User: The target is a DUF1488 domain-containing protein from unclassified Pigmentiphaga.

Target sequence: MPHRLAAGTTPLATRDGVRFTLFHETRGPQVYEVDAQVLRTCFGAPDDRVDHLLTAYLAGQAEIHDVAAGVPGGPHGSVTRLGPEDFAGRQA

Starting minibinder: SKISKEILKKQFIKALKRFRKNPSEAAFINLENILDVTGEHLEDGIISAEEALEYFKIIEKAVKKKSKELYKKGKPTLEKYYKEFIKKKNQ

All structures here are modeled, so every effect on binding is a prediction rather than a measurement.

What do the binder mutations I3S and Q11G do?

Reply: They underperform badly in silico. In the starting binder's first helix, I3 rests against target T14, while Q11 meets target L12 and hydrogen-bonds to the A13 backbone. Shrinking both probably costs packing, and glycine may loosen the helix, but the variant has no reliable placement.

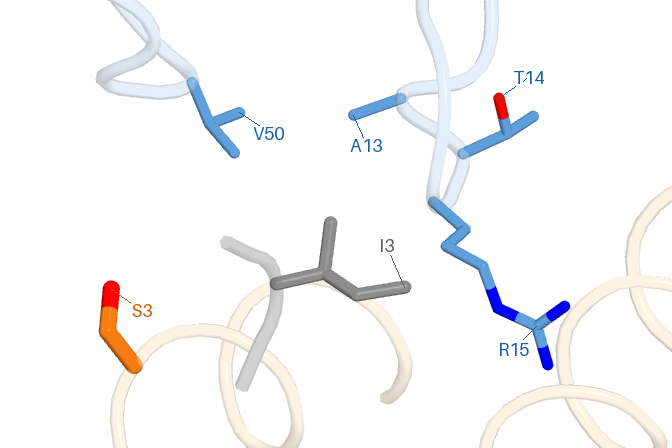
I3S overlaid on the earlier pose, with the old side chain gray, the new one orange and target residues, including T14 and V50, blue. Throughout, dashed lines are the polar contacts of just the one model drawn; only those that persist from model to model count as bonds in the text.

User: What about Q11F and D44E?

Reply: Predicted binding diminishes sharply. Phenylalanine lacks Q11's hydrogen-bonding amide, and glutamate lengthens an acid that pairs with target R15. The modeled complex is too uncertain to show which matters.

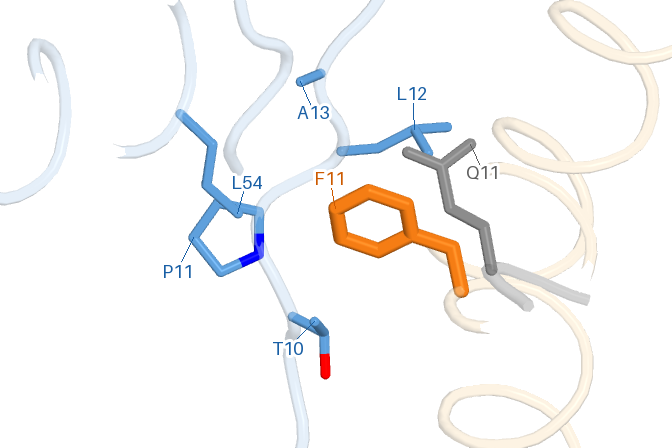
Q11F beside target L12 and A13.

User: And I3E, S24K and E43D?

Reply: This step underperforms heavily in silico. Binder E3 lands near target D51, suggesting repulsion. The shorter D43 loses the salt bridge to target R15, binder E40 also lets go of R15, and loop residue K24 finds no lasting partner.

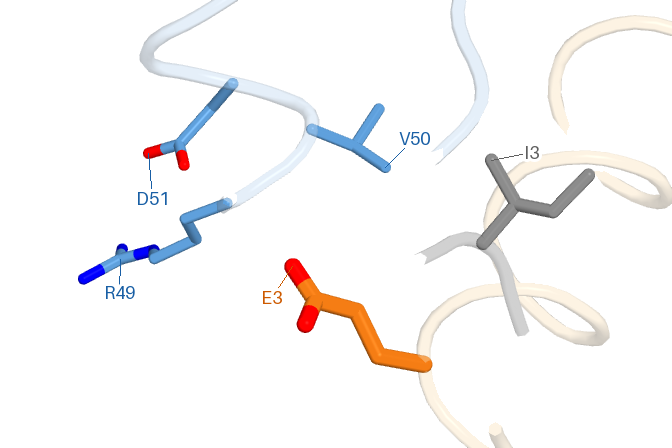
I3E near target R49, V50 and D51, with the old binder overlaid on the new pose.

User: How do I3K, K14R and E25I fare?

Reply: They are predicted to diminish binding greatly. The original residues touch target T14, T10 and P29, respectively. The binder becomes more positive, but without a dependable pose the cause stays open.

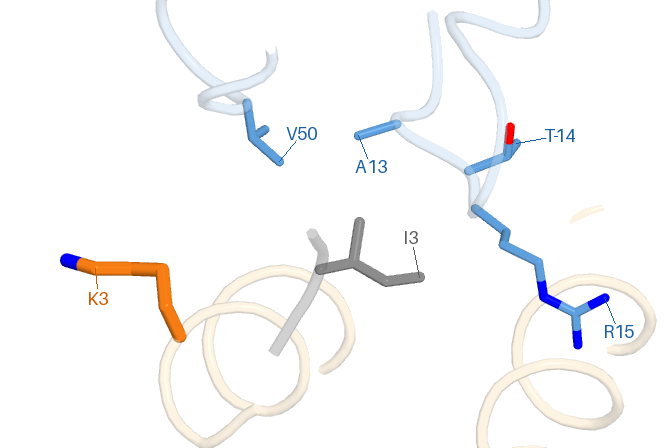
I3K on the earlier pose, near target T14 and R15.

User: What happens with Q11F, S24Y and E25V?

Reply: In silico, the trio underperforms by a wide margin. Greasier side chains replace polar ones near target A13, A7 and P29. No trustworthy arrangement emerges to explain the loss.

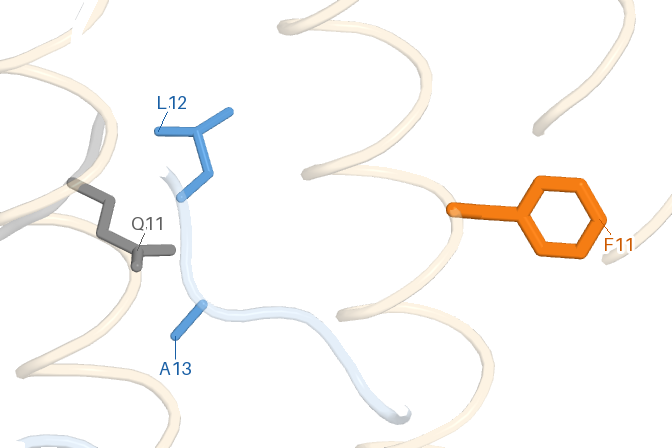
Q11F superimposed on the earlier pose beside target L12 and A13.

User: And I3E with E40D?

Reply: Expected binding diminishes steeply, so the start remains the best design so far. Position 3 trades a hydrophobic side chain for a charge, and aspartate may be too short to keep binder E40's hydrogen bond to the target R15 backbone. The pose itself is unresolved.

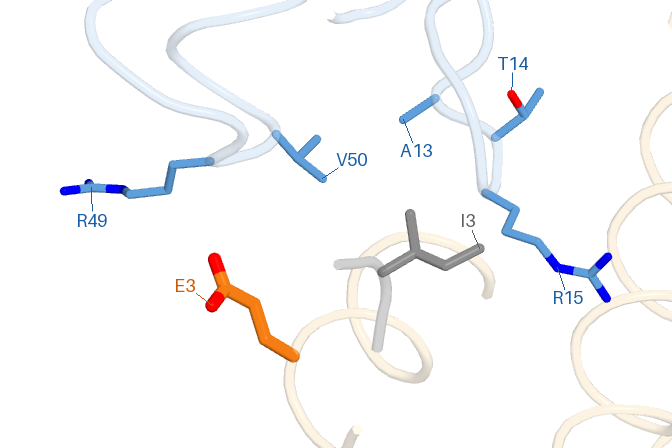
I3E on the earlier pose, near target T14, R49 and V50.

User: What do I3L and R18N do?

Reply: They strongly outperform the start in silico and are carried forward. Binder L3 lies against target R49, V50 and D51, whereas I3 meets T14. Binder N18 keeps R18's contact with target G8 but drops T10. Elsewhere, binder I7 reaches target D51, and binder A26 reaches target P29. Leucine's shape may seat the first helix better, though neither mutation is tested alone.

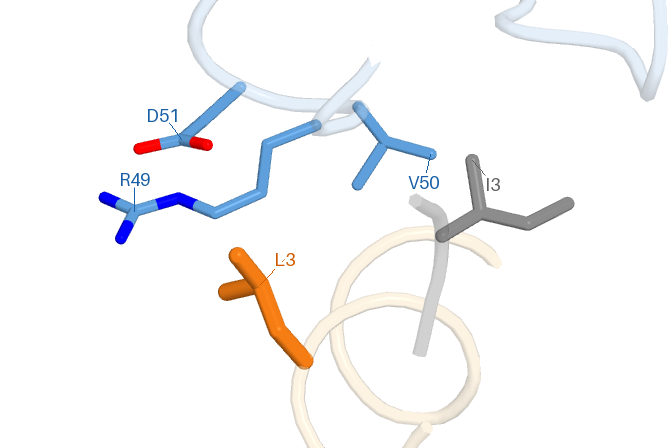
I3L beside target R49, V50 and D51, with the old binder overlaid on the new pose.

User: From there, what about N30I and E43K?

Reply: The pair is predicted to diminish binding severely, with no settled pose. Binder N30 sits against target T9, and binder E43 pairs with target R15. Reversing that charge could turn attraction into repulsion.

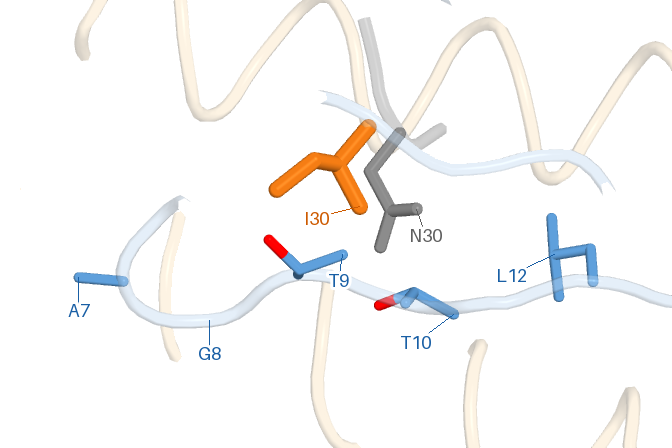
N30I near target T9 and T10.

User: And D36A with E40D?

Reply: This step greatly underperforms in silico. Alanine removes the salt bridge to target R19, while binder D40 sits near the similarly charged target D16 instead of hydrogen-bonding to R15. Binder N33 shifts from target R19 to T21 and V31, and binder E43 loses its salt bridge. Poorer charge matching is a plausible cause.

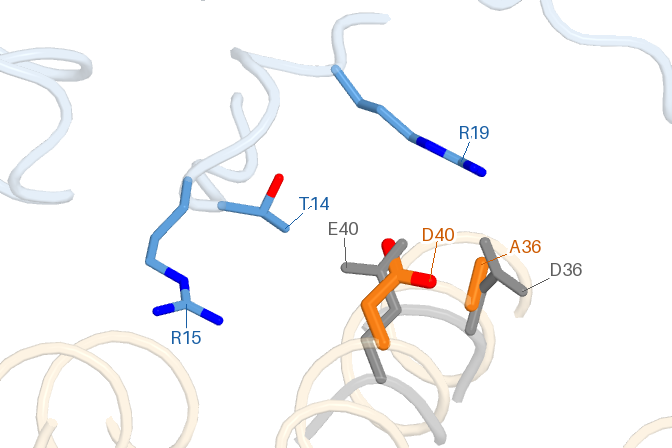
E40D and D36A with target T14, R15 and R19.

User: How about V37I, E40Q and K61S?

Reply: They are predicted to boost binding, and all three join the best design so far. In the second helix, I37 extends valine's contact with target T14 to L12 and R19, perhaps filling space better. Binder Q40 only grazes the target, and both it and E43 give up target R15, while binder N30 gains a hydrogen bond to the target T10 backbone. Position 61, in the third helix, has no steady target contact before or after. The credit cannot be divided.

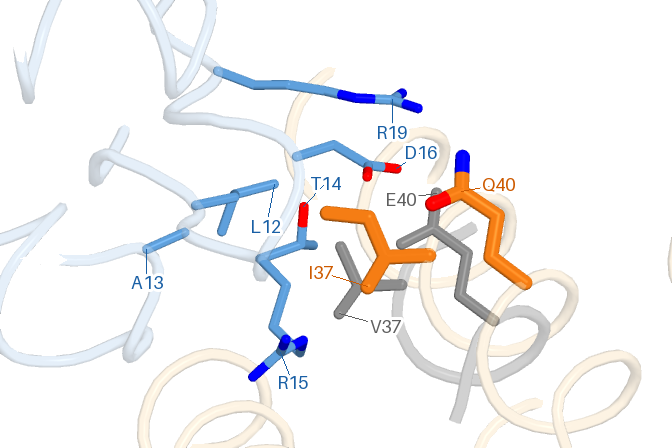
V37I and E40Q among target L12, T14, R15 and R19.

User: What do Q11Y, N18Y and A26M add to or take from that design?

Reply: They diminish predicted binding drastically. Larger side chains may crowd the existing contacts with target L12, G8 and P29, although no credible pose confirms this.

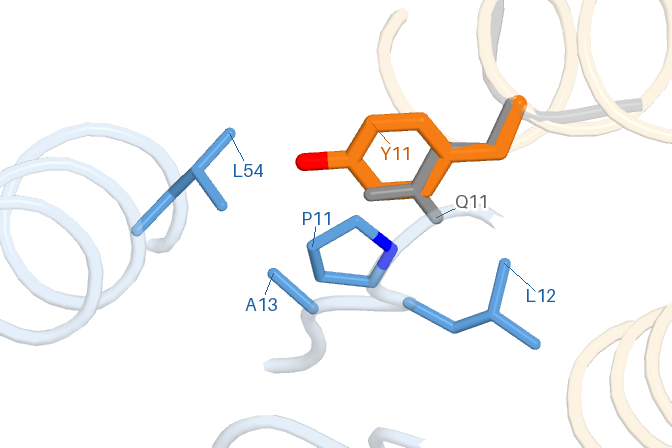
Q11Y laid over the earlier pose near target L12 and A13.

User: And S4Y, N18H and N33M?

Reply: The variant underperforms severely in silico. Binder Y4 gains a firmer contact with target V50, and H18 stays against target G8. Binder M33 touches target R19 and V31 but loses asparagine's hydrogen bond to R19. That loss, along with binder N30's hydrogen bond, may outweigh the added packing.

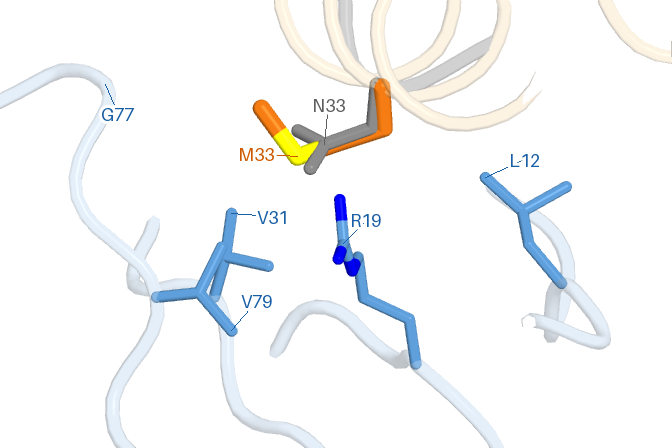
N33M beside target R19 and V31.

User: What about Q11Y, Q40E and H41T?

Reply: Modeled binding is greatly diminished. Binder Y11 keeps glutamine's contacts, and E40 and E43 regain target R15. However, T41 loses histidine's contact with target T14, binder L3 leaves target R49 and D51, and I7 leaves D51 too. That packing may matter more than the restored polar contacts.

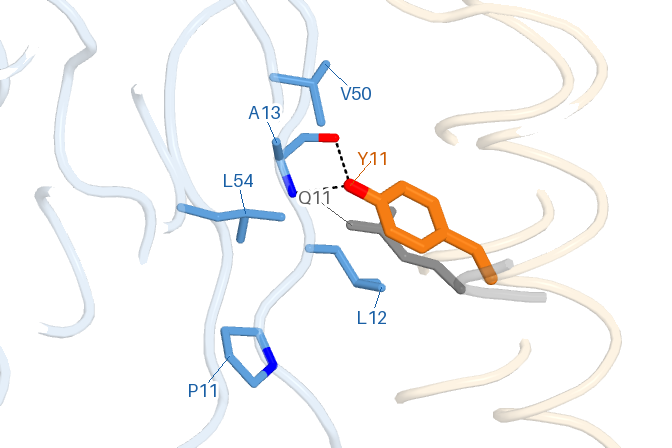
Q11Y near target L12, A13 and V50.

User: How do K9F, Q11S and N33Q compare?

Reply: Predicted binding is essentially unchanged, and they are not kept. Binder position 9 stays off the interface, while S11 only brushes the target and loses the hydrogen bond to target A13. Binder Q33 preserves the bond to target R19 and adds contact with V31, possibly compensating.

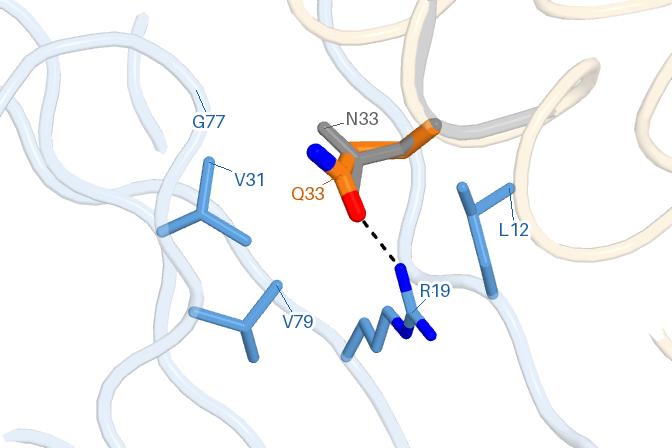
N33Q beside target R19 and V31.

User: And S4N with E25Y?

Reply: They roughly tie with the best design so far in silico, so it stays. Binder N4 settles against target V50, and Y25 keeps target P29 while hydrogen-bonding to H76. Losses elsewhere, including binder N30's bond to target T10, may offset these gains.

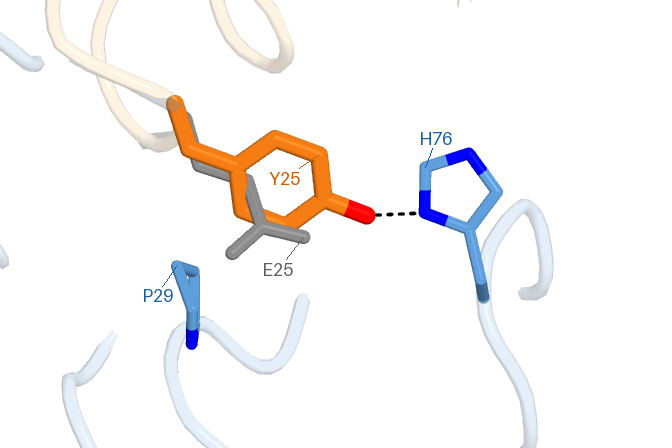
E25Y with target P29 and H76.

User: What do N30S and N33L do?

Reply: They underperform dramatically in silico. The two asparagines hydrogen-bond to the target T10 backbone and to R19. Serine may fall short, and leucine's side chain cannot form such a bond, though the variant's placement is uncertain.

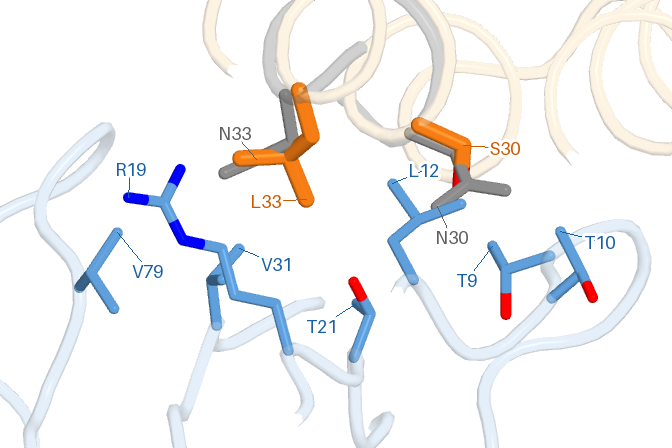
N33L and N30S near target T9, T10 and R19.

User: Which design is best overall, and what does this target want?

Reply: The design carrying I3L, R18N, V37I, E40Q and K61S is best, far outperforming the start in silico with a confidently modeled interface.

Final sequence: SKLSKEILKKQFIKALKNFRKNPSEAAFINLENILDITGQHLEDGIISAEEALEYFKIIESAVKKKSKELYKKGKPTLEKYYKEFIKKKNQ

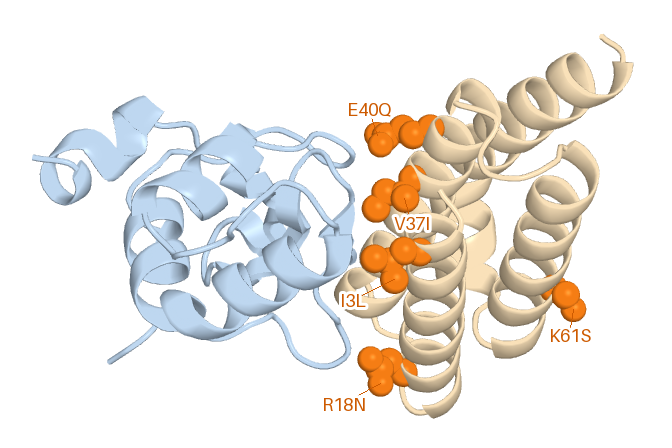
The whole final complex, with the target pale blue, the binder pale orange and side chains that differ from the start as orange spheres.

The predictions favor aliphatic side chains in two patches: binder L3 and I7 against target R49 to D51, and binder I34 and I37 around target L12, with I37 and H41 covering target T14. Binder E25, A26 and I29 surround target P29.

They also favor polar partners: an acid at binder position 36 and an amide at 33 for target R19, and asparagine at 30 for the target T10 backbone. Binder Q11's hydrogen bond and E43's salt bridge appear dispensable in some combinations.

They disfavor charged residues or serine at binder position 3, aromatics or glycine at 11, hydrophobic replacements at 33 and aspartate at 40. Since every step combines mutations, each of these preferences is an inference.